# Designing a nanobody against ComFB

The target was the late competence development protein ComFB from Methylococcaceae, possibly represented here by one domain. Its binding site was mostly helical, with a hydrophobic patch bordered by charged residues and a short loop.

Target sequence: MSNINNYYERLVVDQLWSMAQKSKEPLPQDFIDDVACLALNRLPACYVRSMVDKSSYITDQAYQEMENAVAEAINQAIEQVRLNPRGQRD

Starting nanobody (VHH): QVQLVESGGGLVQAEGSLRLSCLVSGDIDYIFAMGWYRQAPGKQREFVARIFDNGNTNYADSVRGRFTISKDNSKKTLYLQMGSLQPEDTAVYYCRLLDWDIYWGQGTQVTVSS

In silico complex, binder last:
């Protein structure tokens, strides 16, 4: 399904990219990927055919609520990765 | 190397106010989130309030409308303004900082007498 997108995936990736750009040291890709997966699994599904169309439908308030949900999910994902490092899940 | 030092705790009467401060020092690259947690005797540590780098805030339902979290980036200081305090707010209050790692302060005692 090449024309199906997850709106939350875009928001999570954009936030994590921003955080990574502000870090002095490179972060391991496995760590970033684990955080992204855990954050997305905490968020409801939001599949769309067009990211532009979805952005034009939602109110500013709804968008802020989605950004808040993303930030909270990333916060909880980092907590979880720090408690359960990747090597312990094998 | 990163240190969080809380201050401003103490004894206060019910319906009173306190302002907690948390000073961040040390070598830290980026702060995604800062927050306050509290732990009453015999209970698990619970979330109180969080502020993100973009200024967005979130509060536990039990404190919404009574507590206000804020920060001063130039002073590297986090604040918690606590109003309408009740005996149930009695706890040790911890400052927490989250970037890609998690840091905790040592805590400051808040005691609300009836």
């Amino acid at each position: 399904m090449s024309n199906i997108n997850n709106y939350y995936e875009r928001l999570v990736v954009d936030q994590l990219w921003s955080m990574a750009q502000k870090s002095k040291e490179p972060l391991p890709q496995d760590f970033i990927d684990d955080v992204a997966c855990l954050a997305l699994n905490r968020l409801p599904a939001c599949y769309v055919r067009s990211m532009v169309d979805k952005s034009s439908y939602i109110t500013d308030q709804a968008y802020q609520e989605m950004e808040n949900a993303v930030a909270e999910a990333i916060n909880q994902a980092i907590e979880q990765v720090r408690l359960n490092p990747r090597g312990q899940r094998d | 190397q990163v240190q969080l030092v809380e201050s401003g705790g103490g004894l206060v009467q019910a319906e009173g106010s306190l302002r907690l401060s948390c000073l961040v020092s040390g070598d830290i690259d980026y702060i995604f989130a800062m927050g306050w947690y509290r732990q009453a005797p015999g209970k698990q540590r619970e979330f109180v309030a969080r502020i993100f780098d973009n200024g967005n805030t979130n509060y536990a339902d039990s404190v919404r409308g009574r507590f206000t979290i804020s920060k001063d980036n130039s002073k590297k200081t986090l604040y918690l303004q606590m109003g309408s305090l009740q005996p149930e707010d009695t706890a040790v209050y911890y400052c927490r900082l989250l970037d890609w790692d998690i840091y905790w302060g040592q805590g400051t005692q808040v005691t609300v007498s009836s």

All structures and outcomes below came from a computational model, so they are plausible predictions that have not been checked by experiment. Residues are numbered sequentially along each chain, without an antibody numbering scheme.

At the start, the binder's CDR1 lay against target M19, K22 and K24, with binder F32 reaching across to target A71 and I74. CDR2 surrounded target E72, while CDR3 set W100 into the hydrophobic patch and formed salt bridges with target E79 and R82. Each mutant was made from, and compared with, the best design so far, called the current lead.

## Mutant 1: F32Y, N58T, D101E

Together, F32Y, N58T and D101E reduced predicted binding. In CDR1, Y32 gained a hydrogen bond to the backbone of target A71 but stopped packing against N75. Binder T58 and E101 preserved the links to target E72 and R82, while binder L98 and W100 lost contact with target N75 and A20, respectively. Packing seemed to suffer, though no single mutation could be blamed.

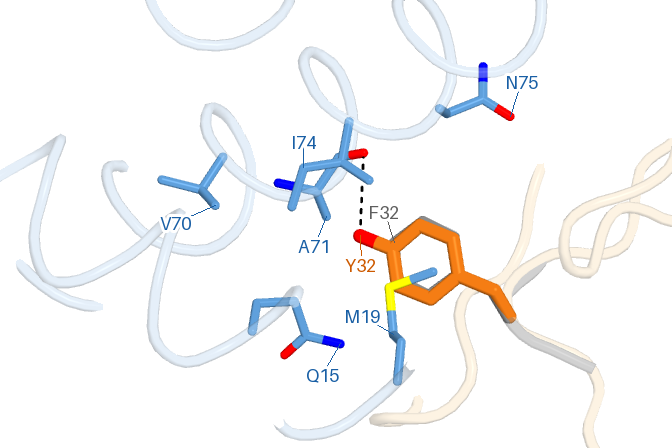
F32Y is shown with the old side chain in gray, the new one in orange, and target residues including M19, A71 and N75 in blue. The close-ups each come from a single predicted structure, whose polar contacts are dashed; the description keeps to bonds found in a majority of the models.

## Mutant 2: F32L

F32L alone was expected to reduce affinity sharply. The phenylalanine had bridged two helical stretches of the target, touching Q15 and M19 on one and A71, I74 and N75 on the other. With leucine, the binder could not be placed reliably. Hydrophobicity alone was apparently insufficient, perhaps because spanning this gap takes a broad, flat ring.

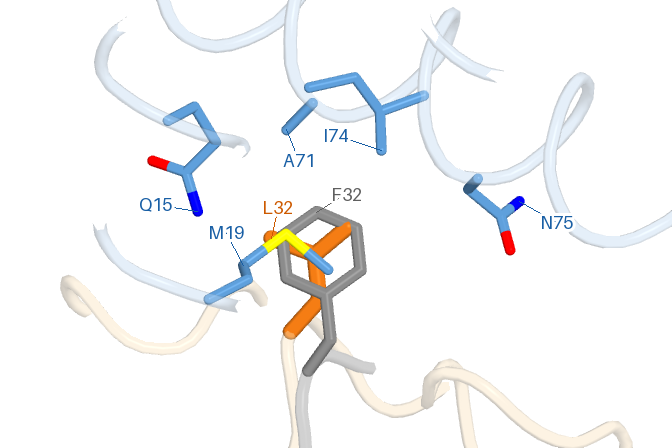
F32L is shown among target Q15, M19, A71, I74 and N75.

## Mutant 3: Y30N, N56Y, D101E

Predicted binding improved with Y30N, N56Y and D101E, and this mutant became the current lead. In CDR2, N56 had only grazed the target, whereas Y56 lay against target N68 and E72. In CDR1, the smaller N30 kept target K22 but lost M19. Binder E101 retained the salt bridge to target R82, and framework Y37 gained a hydrogen bond to target E79. The added contacts may have outweighed the loss, but individual contributions were not separated.

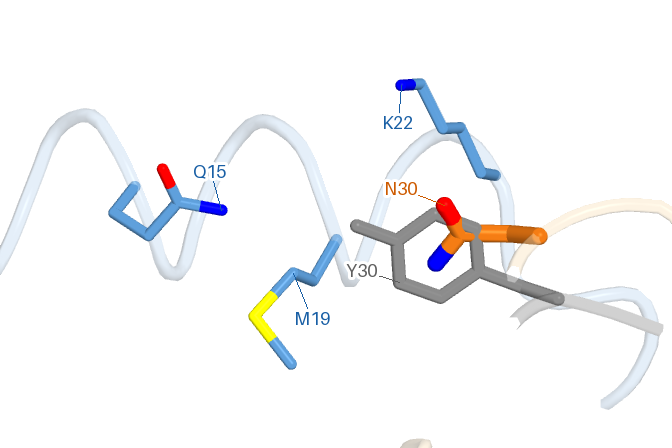
Y30N is shown beside target Q15, M19 and K22.

## Mutant 4: A33L, F52G, D99G

The combination of A33L, F52G and D99G lowered predicted affinity. Binder L33 reached target N75, I78 and E79, and G99 made a backbone hydrogen bond to target R82. However, glycine at binder position 52 removed the ring that had covered target A71, E72 and N75. The binder shifted, forming new CDR1 contacts but breaking the salt bridge from its D29 to target K24 and bringing D29 near target E25. Lost packing and repulsion between these two acids were both plausible costs.

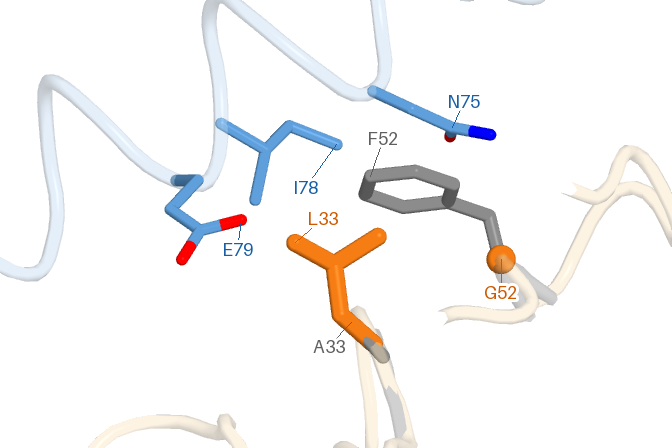
F52G and A33L are shown near target N75, I78 and E79, with the old binder laid onto the new pose.

## Mutant 5: Y56N, W100F

Y56N with W100F left predicted binding essentially unchanged, and neither was kept. In CDR3, F100 covered the same target residues as tryptophan (L16, M19, A20, L27 and F31) and preserved the backbone hydrogen bond to R82, suggesting that a smaller aromatic ring could serve. Binder N56 gave up the tyrosine's packing, and binder D29 lost its hold on target K24. The contacts did not explain why these losses cost so little.

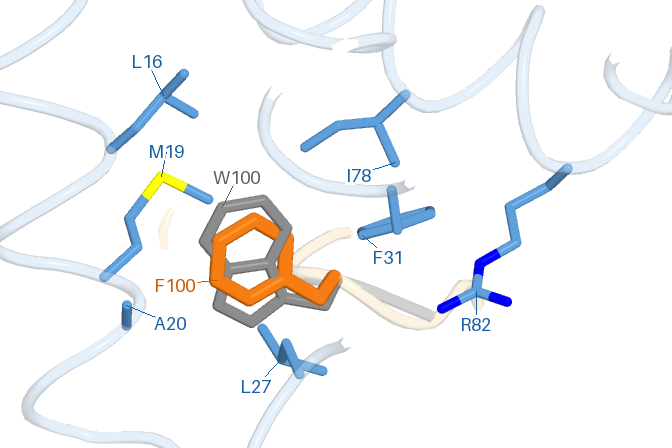
W100F is shown with target L16, M19, A20, L27, F31, I78 and R82.

## Mutant 6: L98I

The CDR3 mutation L98I reduced predicted binding. Leucine had touched both N75 and I78 of the target, while isoleucine reached only I78. The two side chains are equal in size, but isoleucine branches closer to the backbone, a shape that probably fitted this helix less well.

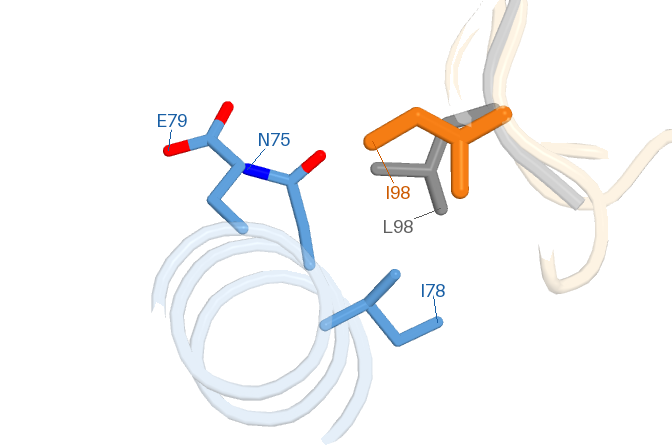
L98I is shown next to target N75, I78 and E79.

## Mutant 7: N30F, F52Y

N30F and F52Y were together expected to enhance affinity, and both were carried forward in the current lead. Binder F30 restored contact with target M19 while keeping K22; an aromatic ring suits both methionine and the hydrocarbon stem of lysine. Binder Y52 retained the packing on target A71, E72 and N75 and added a hydrogen bond to E72. Nearby, binder D29 gained contact with target S23 and a hydrogen bond to the K24 backbone. Either mutation, or both, could have supplied the benefit.

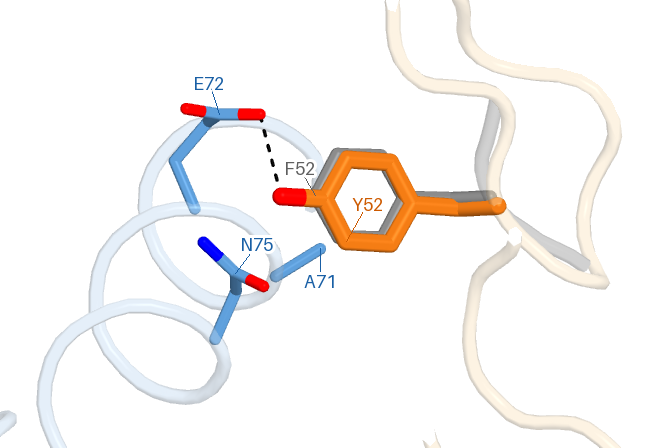
F52Y is shown against target A71, E72 and N75.

## Mutant 8: Y52F, Y56L

Predicted binding fell when Y52F was paired with Y56L. Binder F52 kept the ring contacts but, lacking a hydroxyl, lost the hydrogen bond to target E72. Binder L56 rested on target E67 and N68 instead of N68 and E72. Elsewhere, binder N58 gained a hydrogen bond to target N68, while binder D29 and L98 lost some packing. Both mutations withdrew an interaction from target E72, a possible reason for the decline.

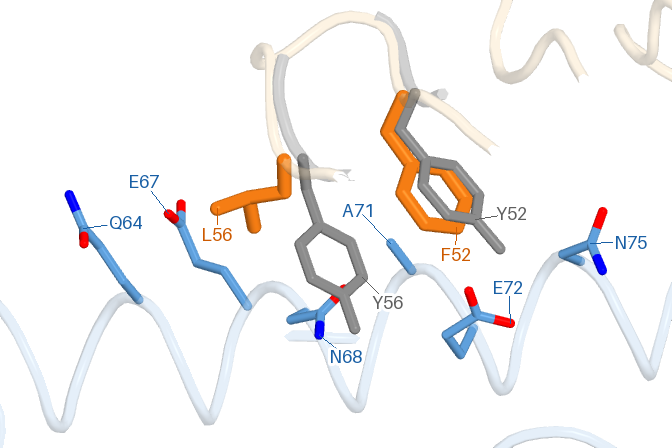
Y52F and Y56L are shown with target residues including E67, N68, A71 and E72.

## Mutant 9: F32L, Y56A, I102L

F32L, Y56A and I102L greatly reduced predicted binding. No dependable complex emerged, so the new contacts were unknown. Previously, binder F32 had spanned the helices, Y56 had covered target N68 and E72, and I102 in CDR3 had leaned on target E79 and R82. F32L had been similarly damaging alone and may have sufficed here, leaving the other two mutations hard to judge.

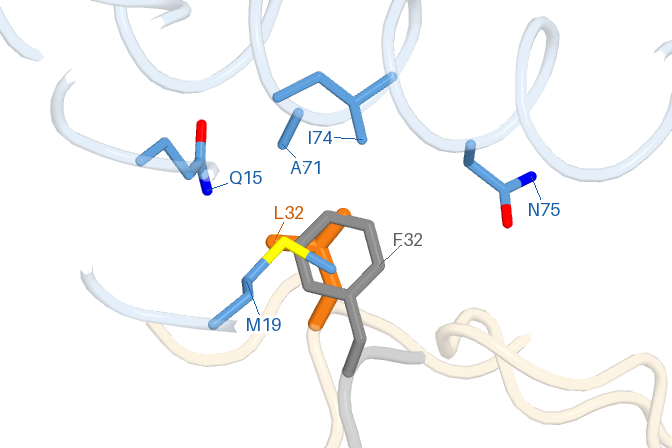
F32L is shown with target Q15, M19, A71, I74 and N75.

## Mutant 10: F30P, F32L, W100Y

A large drop in predicted affinity followed F30P, F32L and W100Y. The model found no trustworthy arrangement after the replacement of these three rings, all of which had touched target M19. Proline might have distorted CDR1, and tyrosine might have brought a hydroxyl into the hydrophobic patch, but the presence of F32L prevented either conclusion.

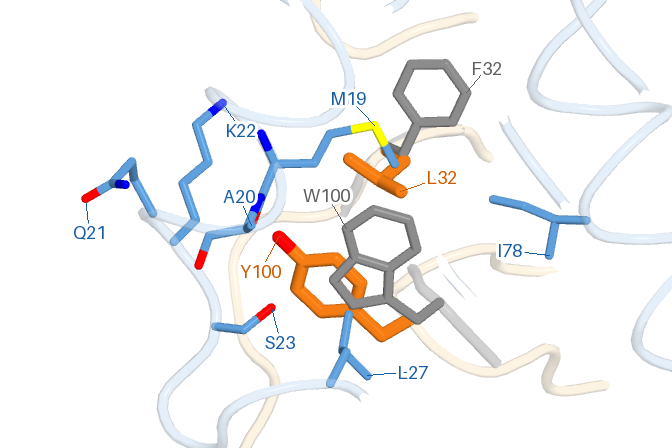
W100Y and F32L are shown near target residues including M19, A20, L27 and I78, with the mutant laid onto the earlier design's pose.

## Mutant 11: Y52G

On its own, Y52G severely reduced predicted binding. It removed both the ring covering target A71, E72 and N75 and the hydrogen bond to E72, and the binder's placement became uncertain. Glycine may also have loosened CDR2. Mutant 4 had suffered less with glycine here, possibly because its L33 supplied alternative packing, although it came from a different lead.

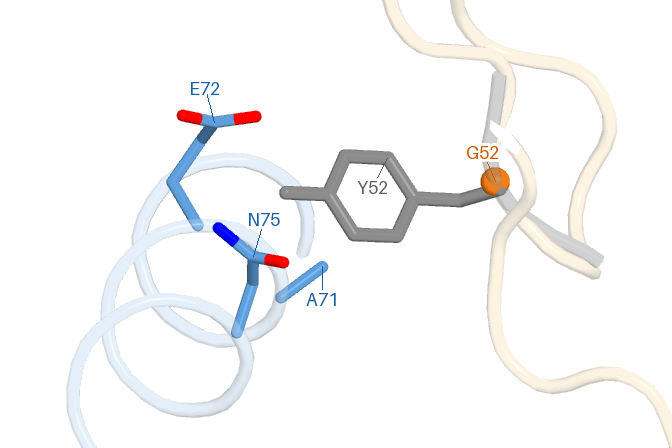
Y52G is shown by target A71, E72 and N75, with the mutant laid onto the earlier design's pose.

## Mutant 12: Y52N, Y56N

The pair Y52N and Y56N was expected to weaken affinity greatly. The two tyrosines had covered the target helix from N68 to N75, and with asparagines no convincing binding mode remained. Short polar side chains apparently could not replace both rings. Since Y56N had been tolerated in mutant 5, position 52 was the likelier source of the loss.

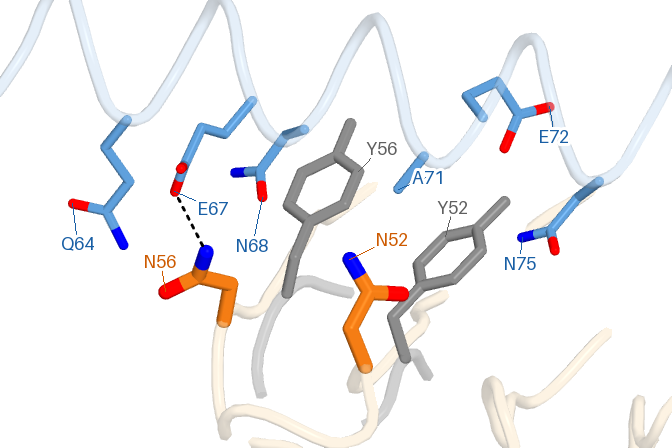
Y52N and Y56N are shown along target Q64, E67, N68, A71, E72 and N75.

## Mutant 13: F32Y

Predicted binding was reduced by F32Y alone. As in mutant 1, the tyrosine formed a hydrogen bond to the backbone of target A71 and lost contact with N75. Binder D29 and L98 also lost packing against target S23 and N75, respectively. A new hydrogen bond need not be a net gain: burying a hydroxyl strips away its water, and here it may also have disturbed a close fit.

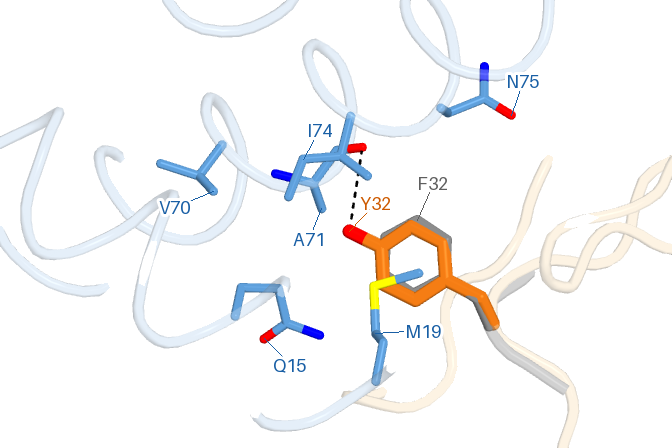
F32Y is shown among target Q15, M19, V70, A71, I74 and N75.

## Mutant 14: F30Y, F32Y, Y56N

With F30Y, F32Y and Y56N, predicted binding dropped steeply. Binder Y30 lost target M19, and Y32 lost target N75 without gaining the backbone hydrogen bond. Binder N56 traded packing on target E72 for hydrogen bonds to Q64 and N68. Although binder Y52 gained a hydrogen bond to the target A71 backbone, binder D29 lost contacts with the target loop and D53 lost its salt bridge to target K22. Several losses probably accumulated.

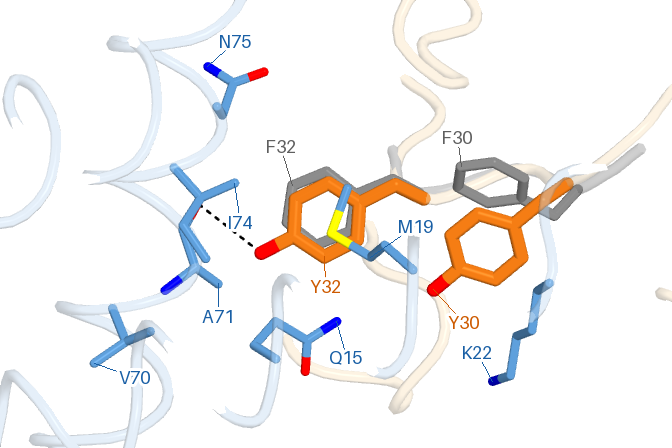
F32Y and F30Y are shown with target residues including M19, K22, A71 and N75.

## Mutant 15: D99N

D99N improved predicted binding and was carried into the current lead. This CDR3 residue had only brushed target M19 and I78 as aspartate, and only brushed I78 as asparagine, so direct contacts did not explain the gain. One possibility is that a neutral amide was easier to accommodate beside a hydrophobic surface than a negative charge.

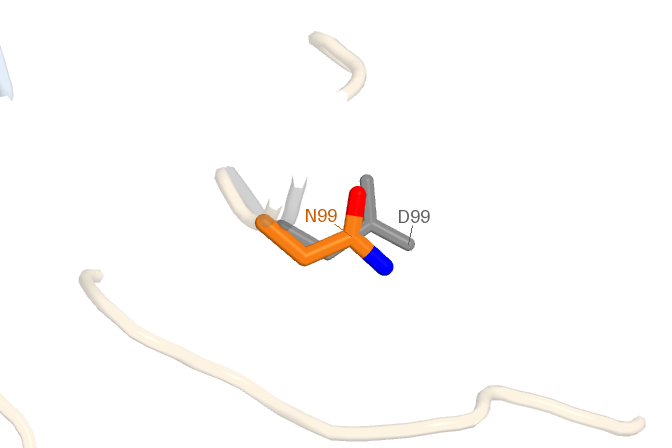
D99N is shown with no target residue close enough to be drawn.

## Mutant 16: I28V, F30N

I28V and F30N together reduced expected affinity. Binder position 28 made no consistent target contact before or after. At position 30, phenylalanine had covered target M19, K22 and S23, whereas asparagine touched only K22. The salt bridge from binder D53 to target K22 and the hydrogen bond from binder W100 to target S23 also disappeared. F30N was the likelier cause, although I28V could have affected the shape of CDR1.

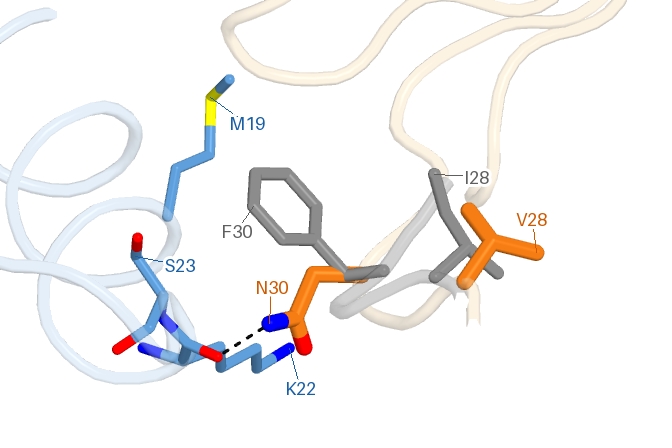
F30N and I28V are shown with target M19, K22 and S23.

## Mutant 17: D27S

Predicted binding was about the same after D27S, so the current lead was retained. The CDR1 aspartate had formed a salt bridge with target K24, which serine scarcely reached. That bridge apparently contributed little, perhaps because binder D29 also paired with the same lysine.

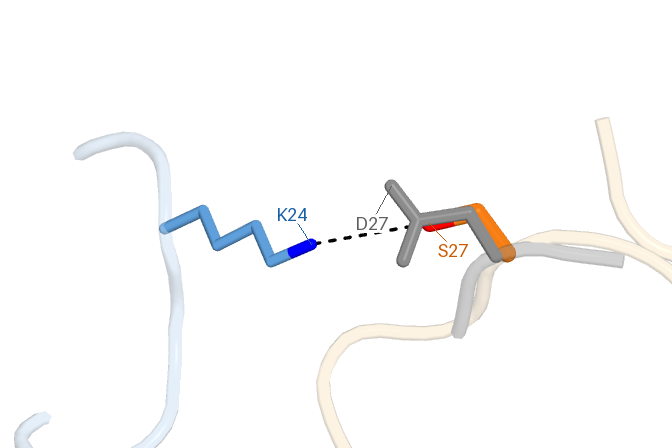
D27S is shown beside target K24.

## What this target wants from a binder

The best design overall was mutant 15, whose predicted binding was greatly improved over the start. It carried Y30F, F52Y, N56Y, D99N and D101E, and its interface was modelled with confidence.

Final sequence: QVQLVESGGGLVQAEGSLRLSCLVSGDIDFIFAMGWYRQAPGKQREFVARIYDNGYTNYADSVRGRFTISKDNSKKTLYLQMGSLQPEDTAVYYCRLLNWEIYWGQGTQVTVSS

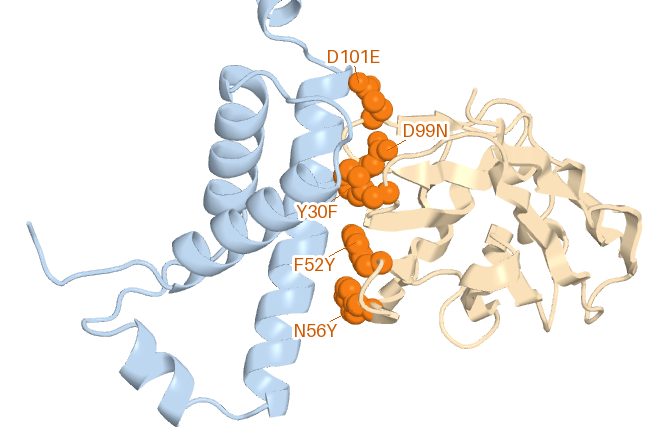
The whole final complex is shown with the target in pale blue, the binder in pale orange, and side chains that differ from the start as orange spheres.

The predictions favored aromatic side chains most clearly at binder positions 32 and 52. Position 32, between target M19 and A71, preferred phenylalanine to tyrosine or leucine. Position 52 called for a ring against target A71, E72 and N75, and the best designs used tyrosine, which also hydrogen-bonded to E72. Single mutations also supported leucine over isoleucine at binder position 98 and asparagine over aspartate at 99.

Support for binder F30 against target M19, and for binder Y56 against target N68 and E72, came only from combined mutations. Binder position 100 covered the hydrophobic patch with either tryptophan or phenylalanine. Around these residues, binder R50, R96 and E101 paired with target E72, E79 and R82, though the need for those charges was not tested.

The predictions argued against removing the rings at binder positions 32 and 52, adding a hydroxyl at 32, or trading close packing for extra hydrogen bonds.